# A minibinder on the sheet of an all-beta domain

The target is an alpha-amylase/branching enzyme C-terminal all beta domain-containing protein: MICVYNQAFVSARHEGDKVIVFERANVIFVFNFHPTNSYNDYRVAVTSPGKYKIKLDTDEVQFGGHGRLDHNTEFFTEAVPFNDRPHSMMVYLPCRTALVLANEEIDYCY

The starting design is a 63-residue minibinder: EPQKVYIKAKRVGDVINISFKINGDPKDDKGWIKVNFPLGKENLKILSVKFDEKTGELIVKLQ

Computed backbone of the complex, before any changes:
């Protein structure tokens, strides 16, 4: 059985973009602190390949956002190494938004 | 067994308090990773990013 260990990694700290990407196991946290810049296709490094789905989106109206993200969207990784991770995926990242993505098809090791 | 991700989020003024836990018991106060995300309109500088394994906190300092 292939499983994912509970590891923490900051894969991006981009001052110009105001973006931080943080990974723990197969959960990816993407923070866009920029007040006005949204990114249509922002490359996010990931350790585990597969399908990622939105688990949290602070751009939802309930958090005071503008509802710019479709939660039915699925994100598929590419075997394109990025930021010292073996895989990556492209995500839409609205300004002033925190986005949490998870690959729920990978088992955990206990 | 598939990963279980538990997420809590609450807006307090201009900050979103995010807590998440990967597996485990969501009723247990231990093991939550906490992130405070600012919603300010200012173009802030990222001063530091640090994950504290002991507390389970991602600490981002902005200015």
């Amino acid at each position: 059985m292939i499983c994912v260990y509970n590891q923490a990694f900051v894969s991006a700290r981009h001052e110009g973009d105001k973006v931080i990407v943080f990974e723990r196991a197969n959960v990816i946290f993407v923070f866009n602190f920029h007040p006005t810049n949204s990114y249509n296709d922002y490359r996010v490094a990931v350790t585990s390949p597969g399908k990622y789905k939105i688990k949290l989106d602070t751009d939802e109206v309930q958090f005071g956002g503008h509802g710019r993200l479709d939660h039915n969207t699925e994100f598929f990784t590419e075997a394109v190494p990025f930021n010292d991770r073996p895989h990556s995926m492209m995500v839409y990242l609205p300004c002033r938004t925190a986005l949490v993505l998870a690959n729920e098809e990978i088992d955990y090791c206990y | 067994e598939p990963q279980k991700v538990y997420i809590k989020a609450k807006r307090v003024g201009d900050v979103i308090n995010i807590s998440f836990k990967i597996n485990g018991d969501p009723k247990d106060d231990k093991g939550w990773i906490k992130v405070n995300f600012p919603l300010g309109k200012e173009n802030l500088k990222i001063l530091s990013v640090k994950f504290d394994e002991k507390t389970g906190e991602l600490i981002v300092k902005l200015q």

The site lies across the target's beta strands, where Ile20, Phe22, Val27, Phe29, Phe31, Leu56 and Val100 form a hydrophobic surface. Target loops add Phe33, Phe63 and Tyr108, while Arg13, Glu15, Arg24 and Lys55 offer charged groups. The binder covers this site with its own strands and loops, and every substitution below is in the binder. All structures and binding effects are computed estimates that would need checking by experiment.

## The aromatic core and its neighbors

The first variant is Phe37Arg/Ile46Ser/Phe51Val. Binder Phe37, on strand 3, nestles among target Phe31, Asn32, Phe33, Arg96, Thr97 and Ala98. On strand 4, Ile46 meets target Arg13, Glu15, Lys18 and Ile20, and Phe51 covers target Ala8 and Phe22. Taken together, these substitutions appear to disfavor predicted binding, and the start is retained. The variant cannot be placed reliably on the target, so its contacts are unknown, though losing so much hydrophobic surface is a plausible cause.

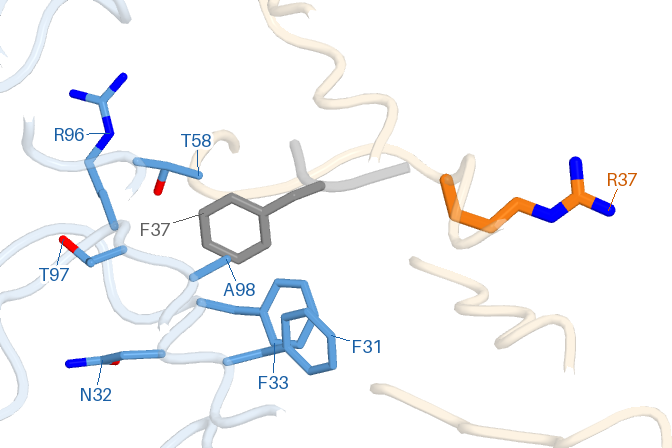
Phe37Arg, overlaid on the earlier design's pose, with the old side chain gray, the new one orange, and target residues including Phe31, Phe33 and Arg96 blue. Throughout, dashed lines are the polar contacts of just the one model drawn; the description keeps to bonds found in a majority of the models.

Next is Pro2Lys/Ile7Ala/Val60Ile. Binder Pro2 grazes the target's C-terminal tail, Ile7 on strand 1 rests on target Lys55, Leu56 and Val100, and Val60 on strand 5 meets target Ile20 and Phe33. Predicted affinity improves, and all three are carried forward. Ile60 adds target Phe31, while Lys2 and Ala7 make only glancing contact. Better filling of the core may explain the gain, but no substitution is isolated.

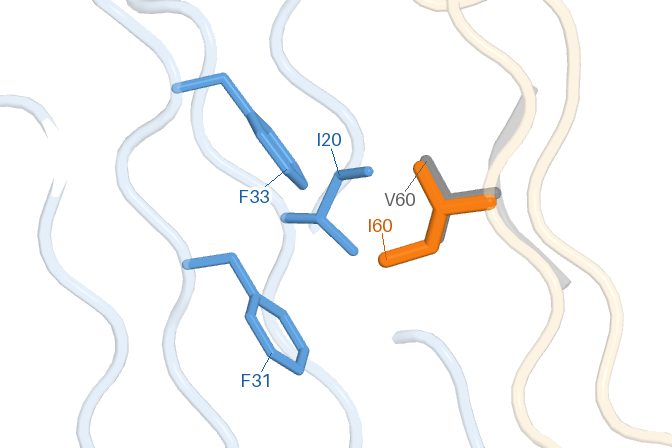
Val60Ile beside target Ile20, Phe31 and Phe33.

Leu58Tyr replaces a strand 5 leucine seated against target Phe22 and Phe31. When it is introduced into the best design so far, predicted binding weakens, so leucine stays. Tyrosine keeps target Phe22 but trades Phe31 for Arg24, and binder Phe51 comes away from target Ala8 and Phe22. The larger ring probably crowds its neighbors.

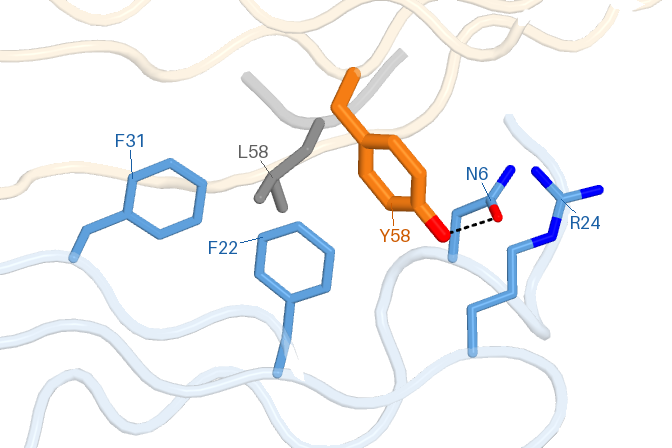
Leu58Tyr with target Asn6, Phe22, Arg24 and Phe31.

## The binder's loops and adjoining strands

Leu44Pro changes a loop residue whose backbone hydrogen-bonds to target Lys18. When it is modeled, the complex is greatly stabilized, and proline is kept. The hydrogen bond survives, the ring settles against target Phe33 and Pro35, and the backbone of binder Lys41 now bonds to target Arg96. Proline restricts the backbone and may hold this loop in a shape that suits the surface.

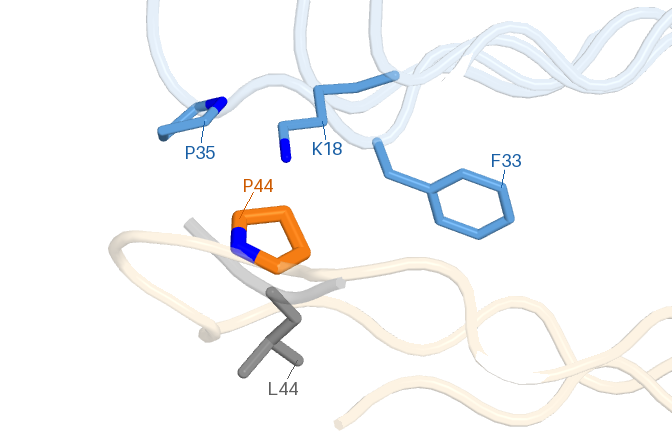
Leu44Pro near target Lys18, Phe33 and Pro35.

Asn23Leu alters a loop residue just beyond strand 2 that has no lasting contact with the target. On its own, it appears binding-neutral in the prediction and is not adopted. Leucine reaches target Tyr108, but binder Gln3 loses target Asn26 and binder Val5 loses target Val27, so gains and losses may cancel.

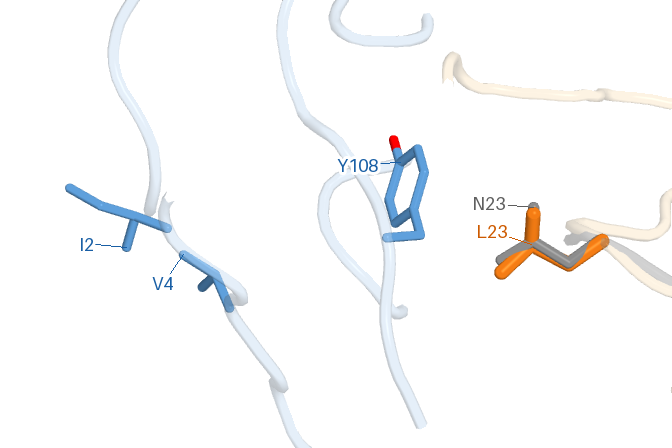
Asn23Leu with target Ile2, Val4 and Tyr108.

In Glu1Met/Pro38Ile/Val49Trp, the original Glu1 brushes target Asp107 and Tyr108, Pro38 on strand 3 leans on target Phe33, and Val49 on strand 4 contacts target Val10 and Ile20. Predicted affinity falls sharply, and the set is dropped. Met1 pairs its backbone with that of target Tyr108, but Ile38 scarcely reaches target Phe33, and Trp49 exchanges target Ile20 for Arg13. Either the lost proline or the bulky indole could spoil the fit.

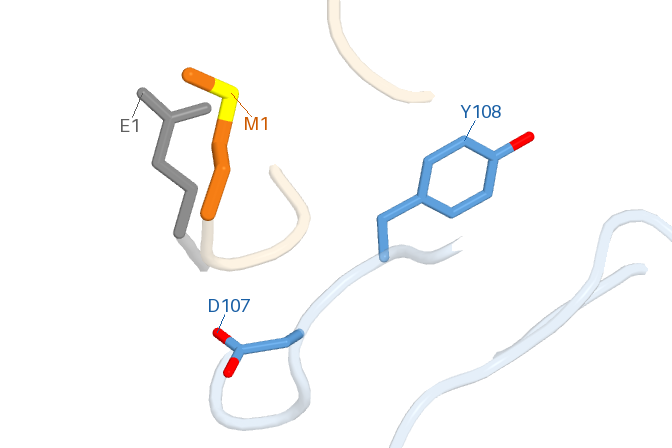
Glu1Met beside target Asp107 and Tyr108.

## Across the hydrophobic sheet

Phe37Trp/Leu47Lys/Leu58Val changes the ring lodged by target Phe31 and Phe33, a strand 4 residue whose backbone bonds to target Arg13, and the leucine over target Phe22 and Phe31. Together they appear to disfavor predicted binding strongly, and none is kept. Trp37 loses target Arg96 and Thr97, and Val58 falls short of target Phe31. Lys47 preserves its backbone bond, which makes the two core changes the likelier culprits.

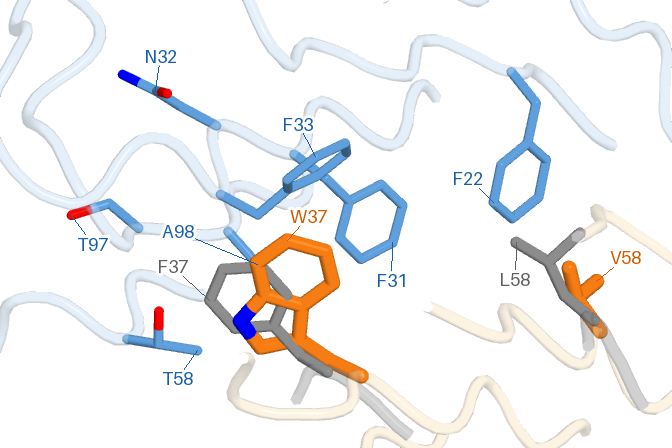
Phe37Trp and Leu58Val among target Phe22, Phe31, Asn32, Phe33 and Ala98.

Phe20Val shrinks a strand 2 side chain lying on target Arg24, Val27 and Phe29. Introduced into the best design so far, it improves predicted binding and is carried forward. Valine contacts target Phe29 and Val100, binder Ile33 also reaches that phenylalanine, and binder Gln3 gains hydrogen bonds to the target backbone at Asn103 and Ile106. A compact, strand-favoring residue may let the surrounding surfaces seat better.

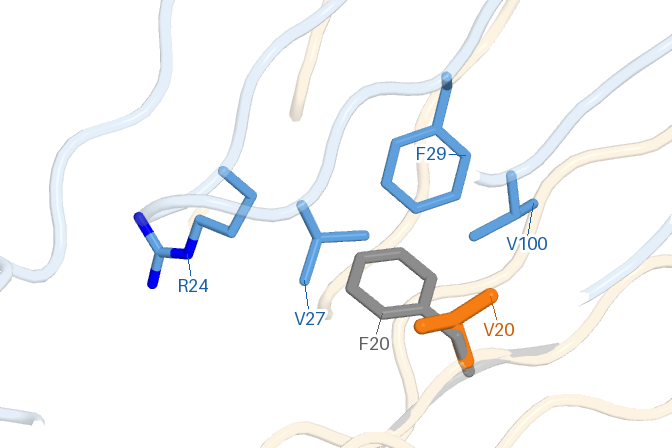
Phe20Val against target Arg24, Val27, Phe29 and Val100.

Ala7Val enlarges the strand 1 residue that now rests on target Lys55. The modeled complex is essentially unaffected, so alanine remains. Valine touches the same lysine and finds no new partner, suggesting that extra bulk has little to offer here.

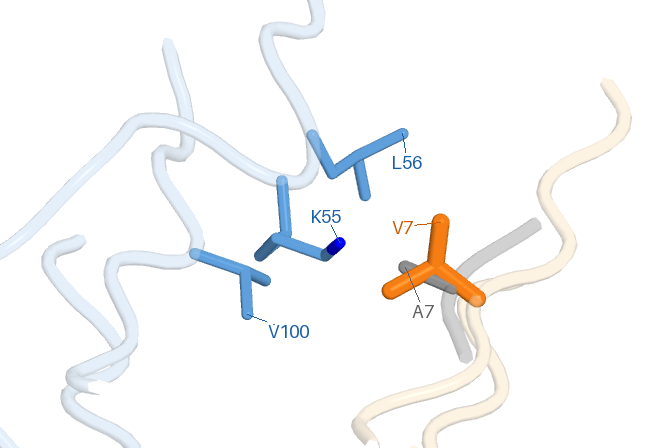
Ala7Val near target Lys55, Leu56 and Val100.

## The target's tail and the edges of the sheet

Glu1Pro/Val49Ala changes the first residue, by now backbone-paired with target Tyr108, and the valine on target Val10 and Ile20. The pair appears neutral for predicted binding and is not adopted. Pro1 keeps the pairing, and Ala49 retains target Ile20 while giving up Val10. Neither original side chain seems essential.

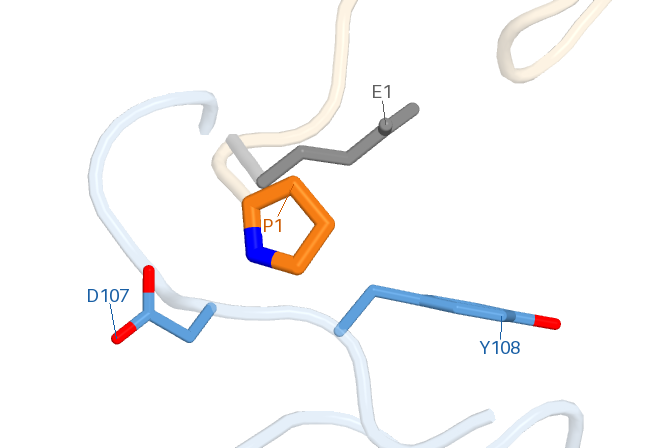
Glu1Pro beside target Asp107 and Tyr108.

Glu1Ser/Gln3Ala concerns the same N-terminal segment, where Glu1 pairs with target Tyr108 and Gln3 bonds to the target backbone at Asn103 and Ile106. Predicted affinity improves, and both are kept. Ala3 loses target Asn103 but holds Ile106, lies against Tyr108 and bonds through its backbone to Asn26. The backbone of binder Lys2 also bonds to target Asp107. Smaller side chains may let the chains lie closer, though their separate contributions are unknown.

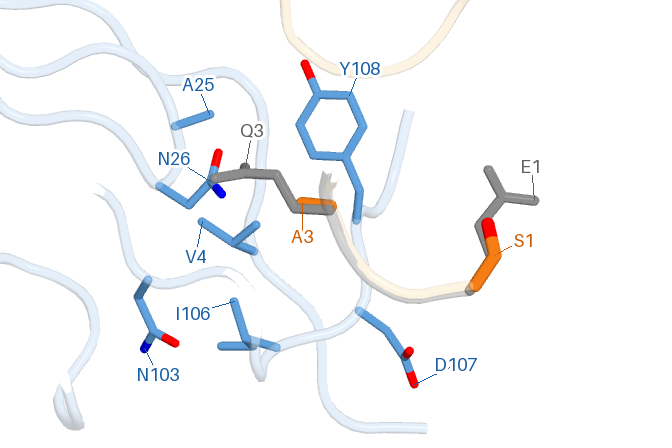
Gln3Ala and Glu1Ser with target Asn26, Asn103, Ile106, Asp107 and Tyr108.

Val20Ile/Asn23Tyr/Phe51Tyr enlarges three residues. Binder Val20 touches target Val27, Phe29 and Val100; binder Asn23 skims target Tyr108 and Tyr110; and binder Phe51 covers target Ala8, Phe22 and Arg24. Added to the best design so far, the set weakens predicted binding and is dropped. The new isoleucine loses target Val27, Tyr23 engages target Tyr110, and Tyr51 keeps the same partners. Binder Lys2 and Ala3 lose bonds to target Asp107 and Asn26, respectively, so a loosened N-terminus may contribute.

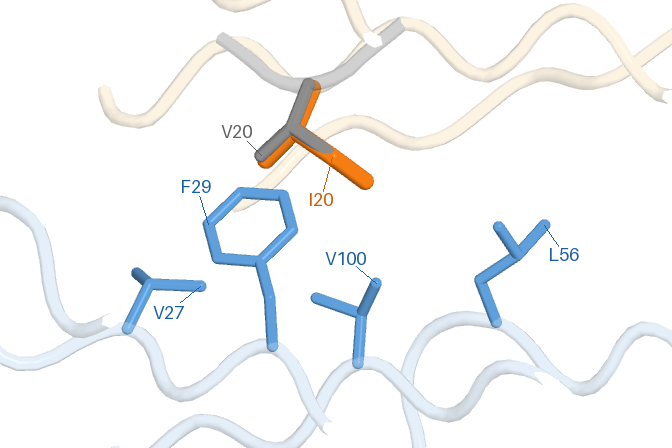
Val20Ile among target Val27, Phe29, Leu56 and Val100.

Ile33Met/Ile46Leu replaces a strand 3 residue on target Arg24 and Phe29, and a strand 4 residue that touches target Arg13, Lys18 and Ile20 while its backbone bonds to Arg13 and Glu15. When the pair is modeled, stability hardly changes, and both isoleucines stay. Met33 keeps the same partners. Leu46 retains the bond to target Glu15 and lies against Glu15, Ile20 and Phe33. Both sites seem to accommodate another hydrophobic shape.

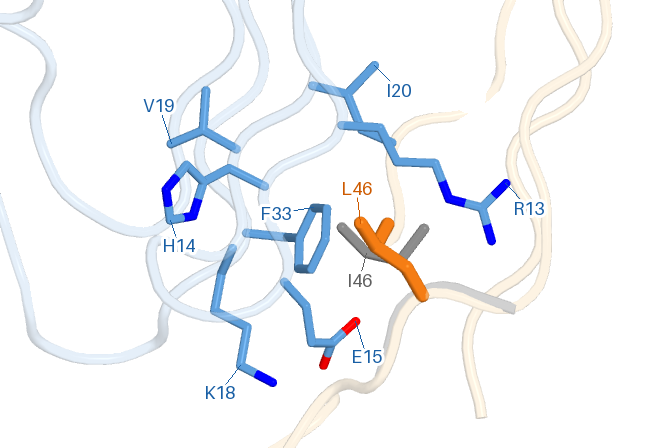
Ile46Leu with target Arg13, Glu15, Lys18, Ile20 and Phe33.

Val20Asn/Ile22Trp/Leu47Glu alters the valine over target Val27, Phe29 and Val100, its strand 2 neighbor on target Val27 and Tyr108, and the leucine backbone-bonded to target Arg13. Together they appear to disfavor predicted binding heavily and are discarded. Asn20 keeps only target Phe29, Trp22 swaps target Val27 for Ala25, and Glu47 preserves its bond. Binder Ala3 also loses its backbone bonds. Burying an amide and wedging an indole beside the tail could both be costly.

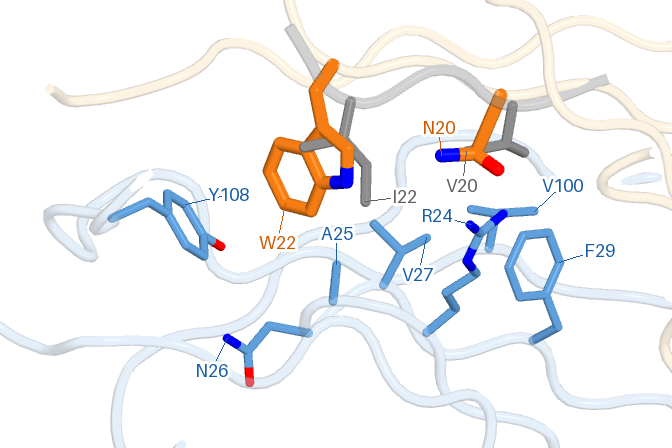
Ile22Trp and Val20Asn near target Ala25, Val27, Phe29, Val100 and Tyr108.

## The target's Phe22 patch and the surrounding rim

Leu58Ser puts a small polar group in place of the leucine on target Phe22 and Phe31. Predicted affinity drops steeply, and leucine is retained. Serine hydrogen-bonds to target Arg24 but leaves both rings, apparently a poor exchange. Tyrosine, valine and serine all lose target Phe31, suggesting that leucine has the length and shape to span this pair.

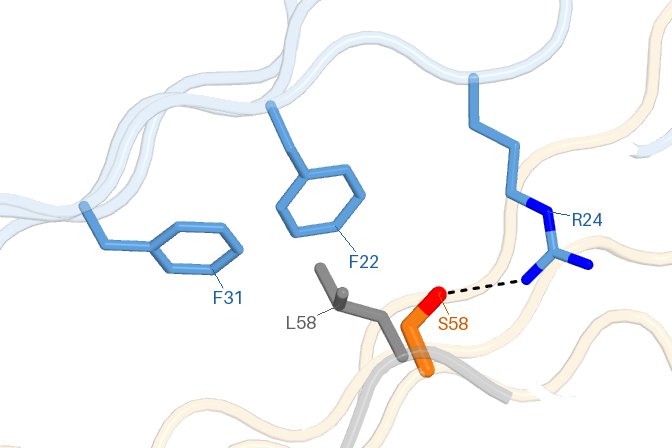
Leu58Ser beside target Phe22, Arg24 and Phe31.

Ile46Arg brings a charge to the strand 4 position that rests on target Arg13, Lys18 and Ile20. In the best design so far, it leaves predicted binding essentially unchanged and is not adopted. Arginine gives up the old packing and backbone bonds for a salt bridge with target Glu15. At this charged rim, one kind of interaction can apparently stand in for another.

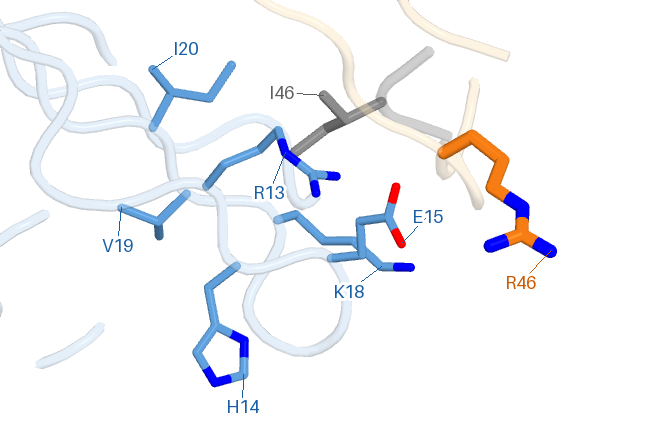
Ile46Arg with target Arg13, Glu15, Lys18 and Ile20.

Ala7Ser/Ile16Pro/Ile22Thr changes the alanine on target Lys55 and two strand 2 isoleucines, the first on target Thr58 and the second on target Val27 and Tyr108. The modeled complex is greatly destabilized, and the set is rejected. Ser7 bonds to the backbone of target Lys55 and touches Leu56, Pro16 keeps target Thr58, and Thr22 loses target Val27. Binder Ser1 and Ala3 lose their backbone pairing with the tail. Proline may disrupt the strand, or threonine may give the tail too little support.

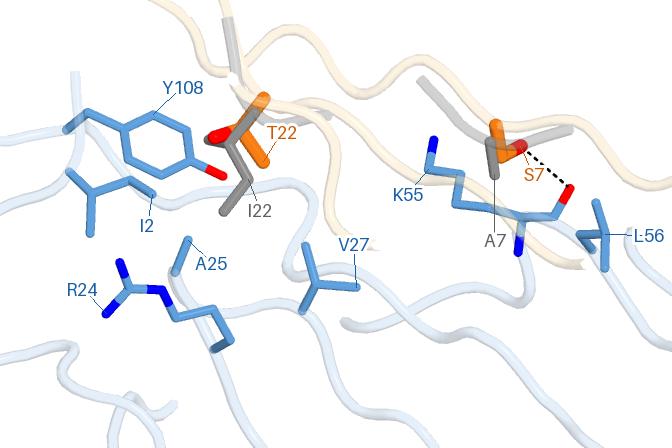
Ile22Thr and Ala7Ser with target Val27, Lys55, Leu56 and Tyr108.

Phe51Leu removes the strand 4 ring that spans target Ala8, Phe22 and Arg24. On its own, it appears to disfavor predicted binding, so phenylalanine stays. Leucine reaches only target Phe22, and binder Glu53 loses its salt bridge to target Arg24. The broad ring probably both covers the patch and helps position that arginine.

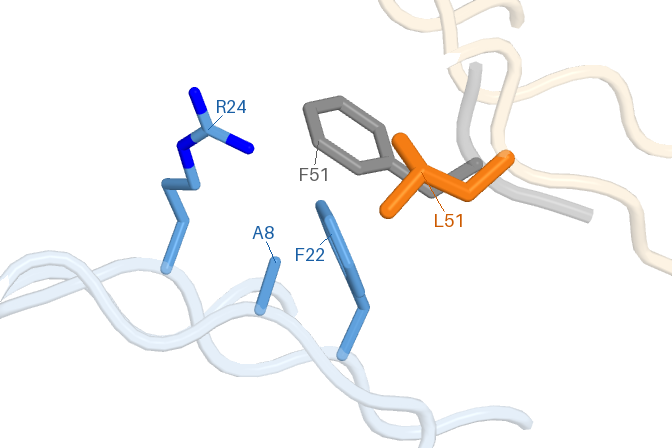
Phe51Leu against target Ala8, Phe22 and Arg24.

## The whole interface

The best design overall carries Glu1Ser/Pro2Lys/Gln3Ala/Ile7Ala/Phe20Val/Leu44Pro/Val60Ile. It is predicted to bind far better than the start, and its interface is modeled with confidence.

Its sequence is: SKAKVYAKAKRVGDVINISVKINGDPKDDKGWIKVNFPLGKENPKILSVKFDEKTGELIIKLQ

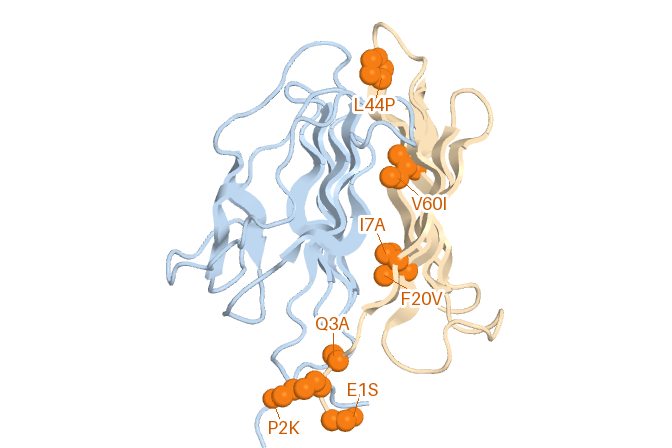
The final complex, with the target pale blue, the binder pale orange, and side chains that differ from the start as orange spheres.

The predictions favor closely fitted hydrophobic side chains over the target's Phe22, Phe31 and Phe33. Single substitutions support leucine at binder position 58, phenylalanine at 51 and proline in the loop at 44. Binder Phe37 and Ile60 belong to the same core, although their evidence comes from combined substitutions. Over target Val27 and Phe29, binder position 20 does better with valine than phenylalanine, and isoleucine probably suits position 22.

Along the target's tail, the predictions favor backbone pairing, with small residues at binder positions 1 and 3 and Lys2 beside target Asp107. Other binder positions leave some freedom, tolerating valine at 7, leucine at 23, methionine at 33, leucine or arginine at 46, and alanine at 49.

The predictions argue most directly against a small polar or bulky aromatic residue at binder position 58, and against giving up the ring at 51. More tentatively, since these changes never come alone, they discourage tryptophan at 22, 37 or 49, polar side chains at 20, 22 or 37, and proline within strand 2.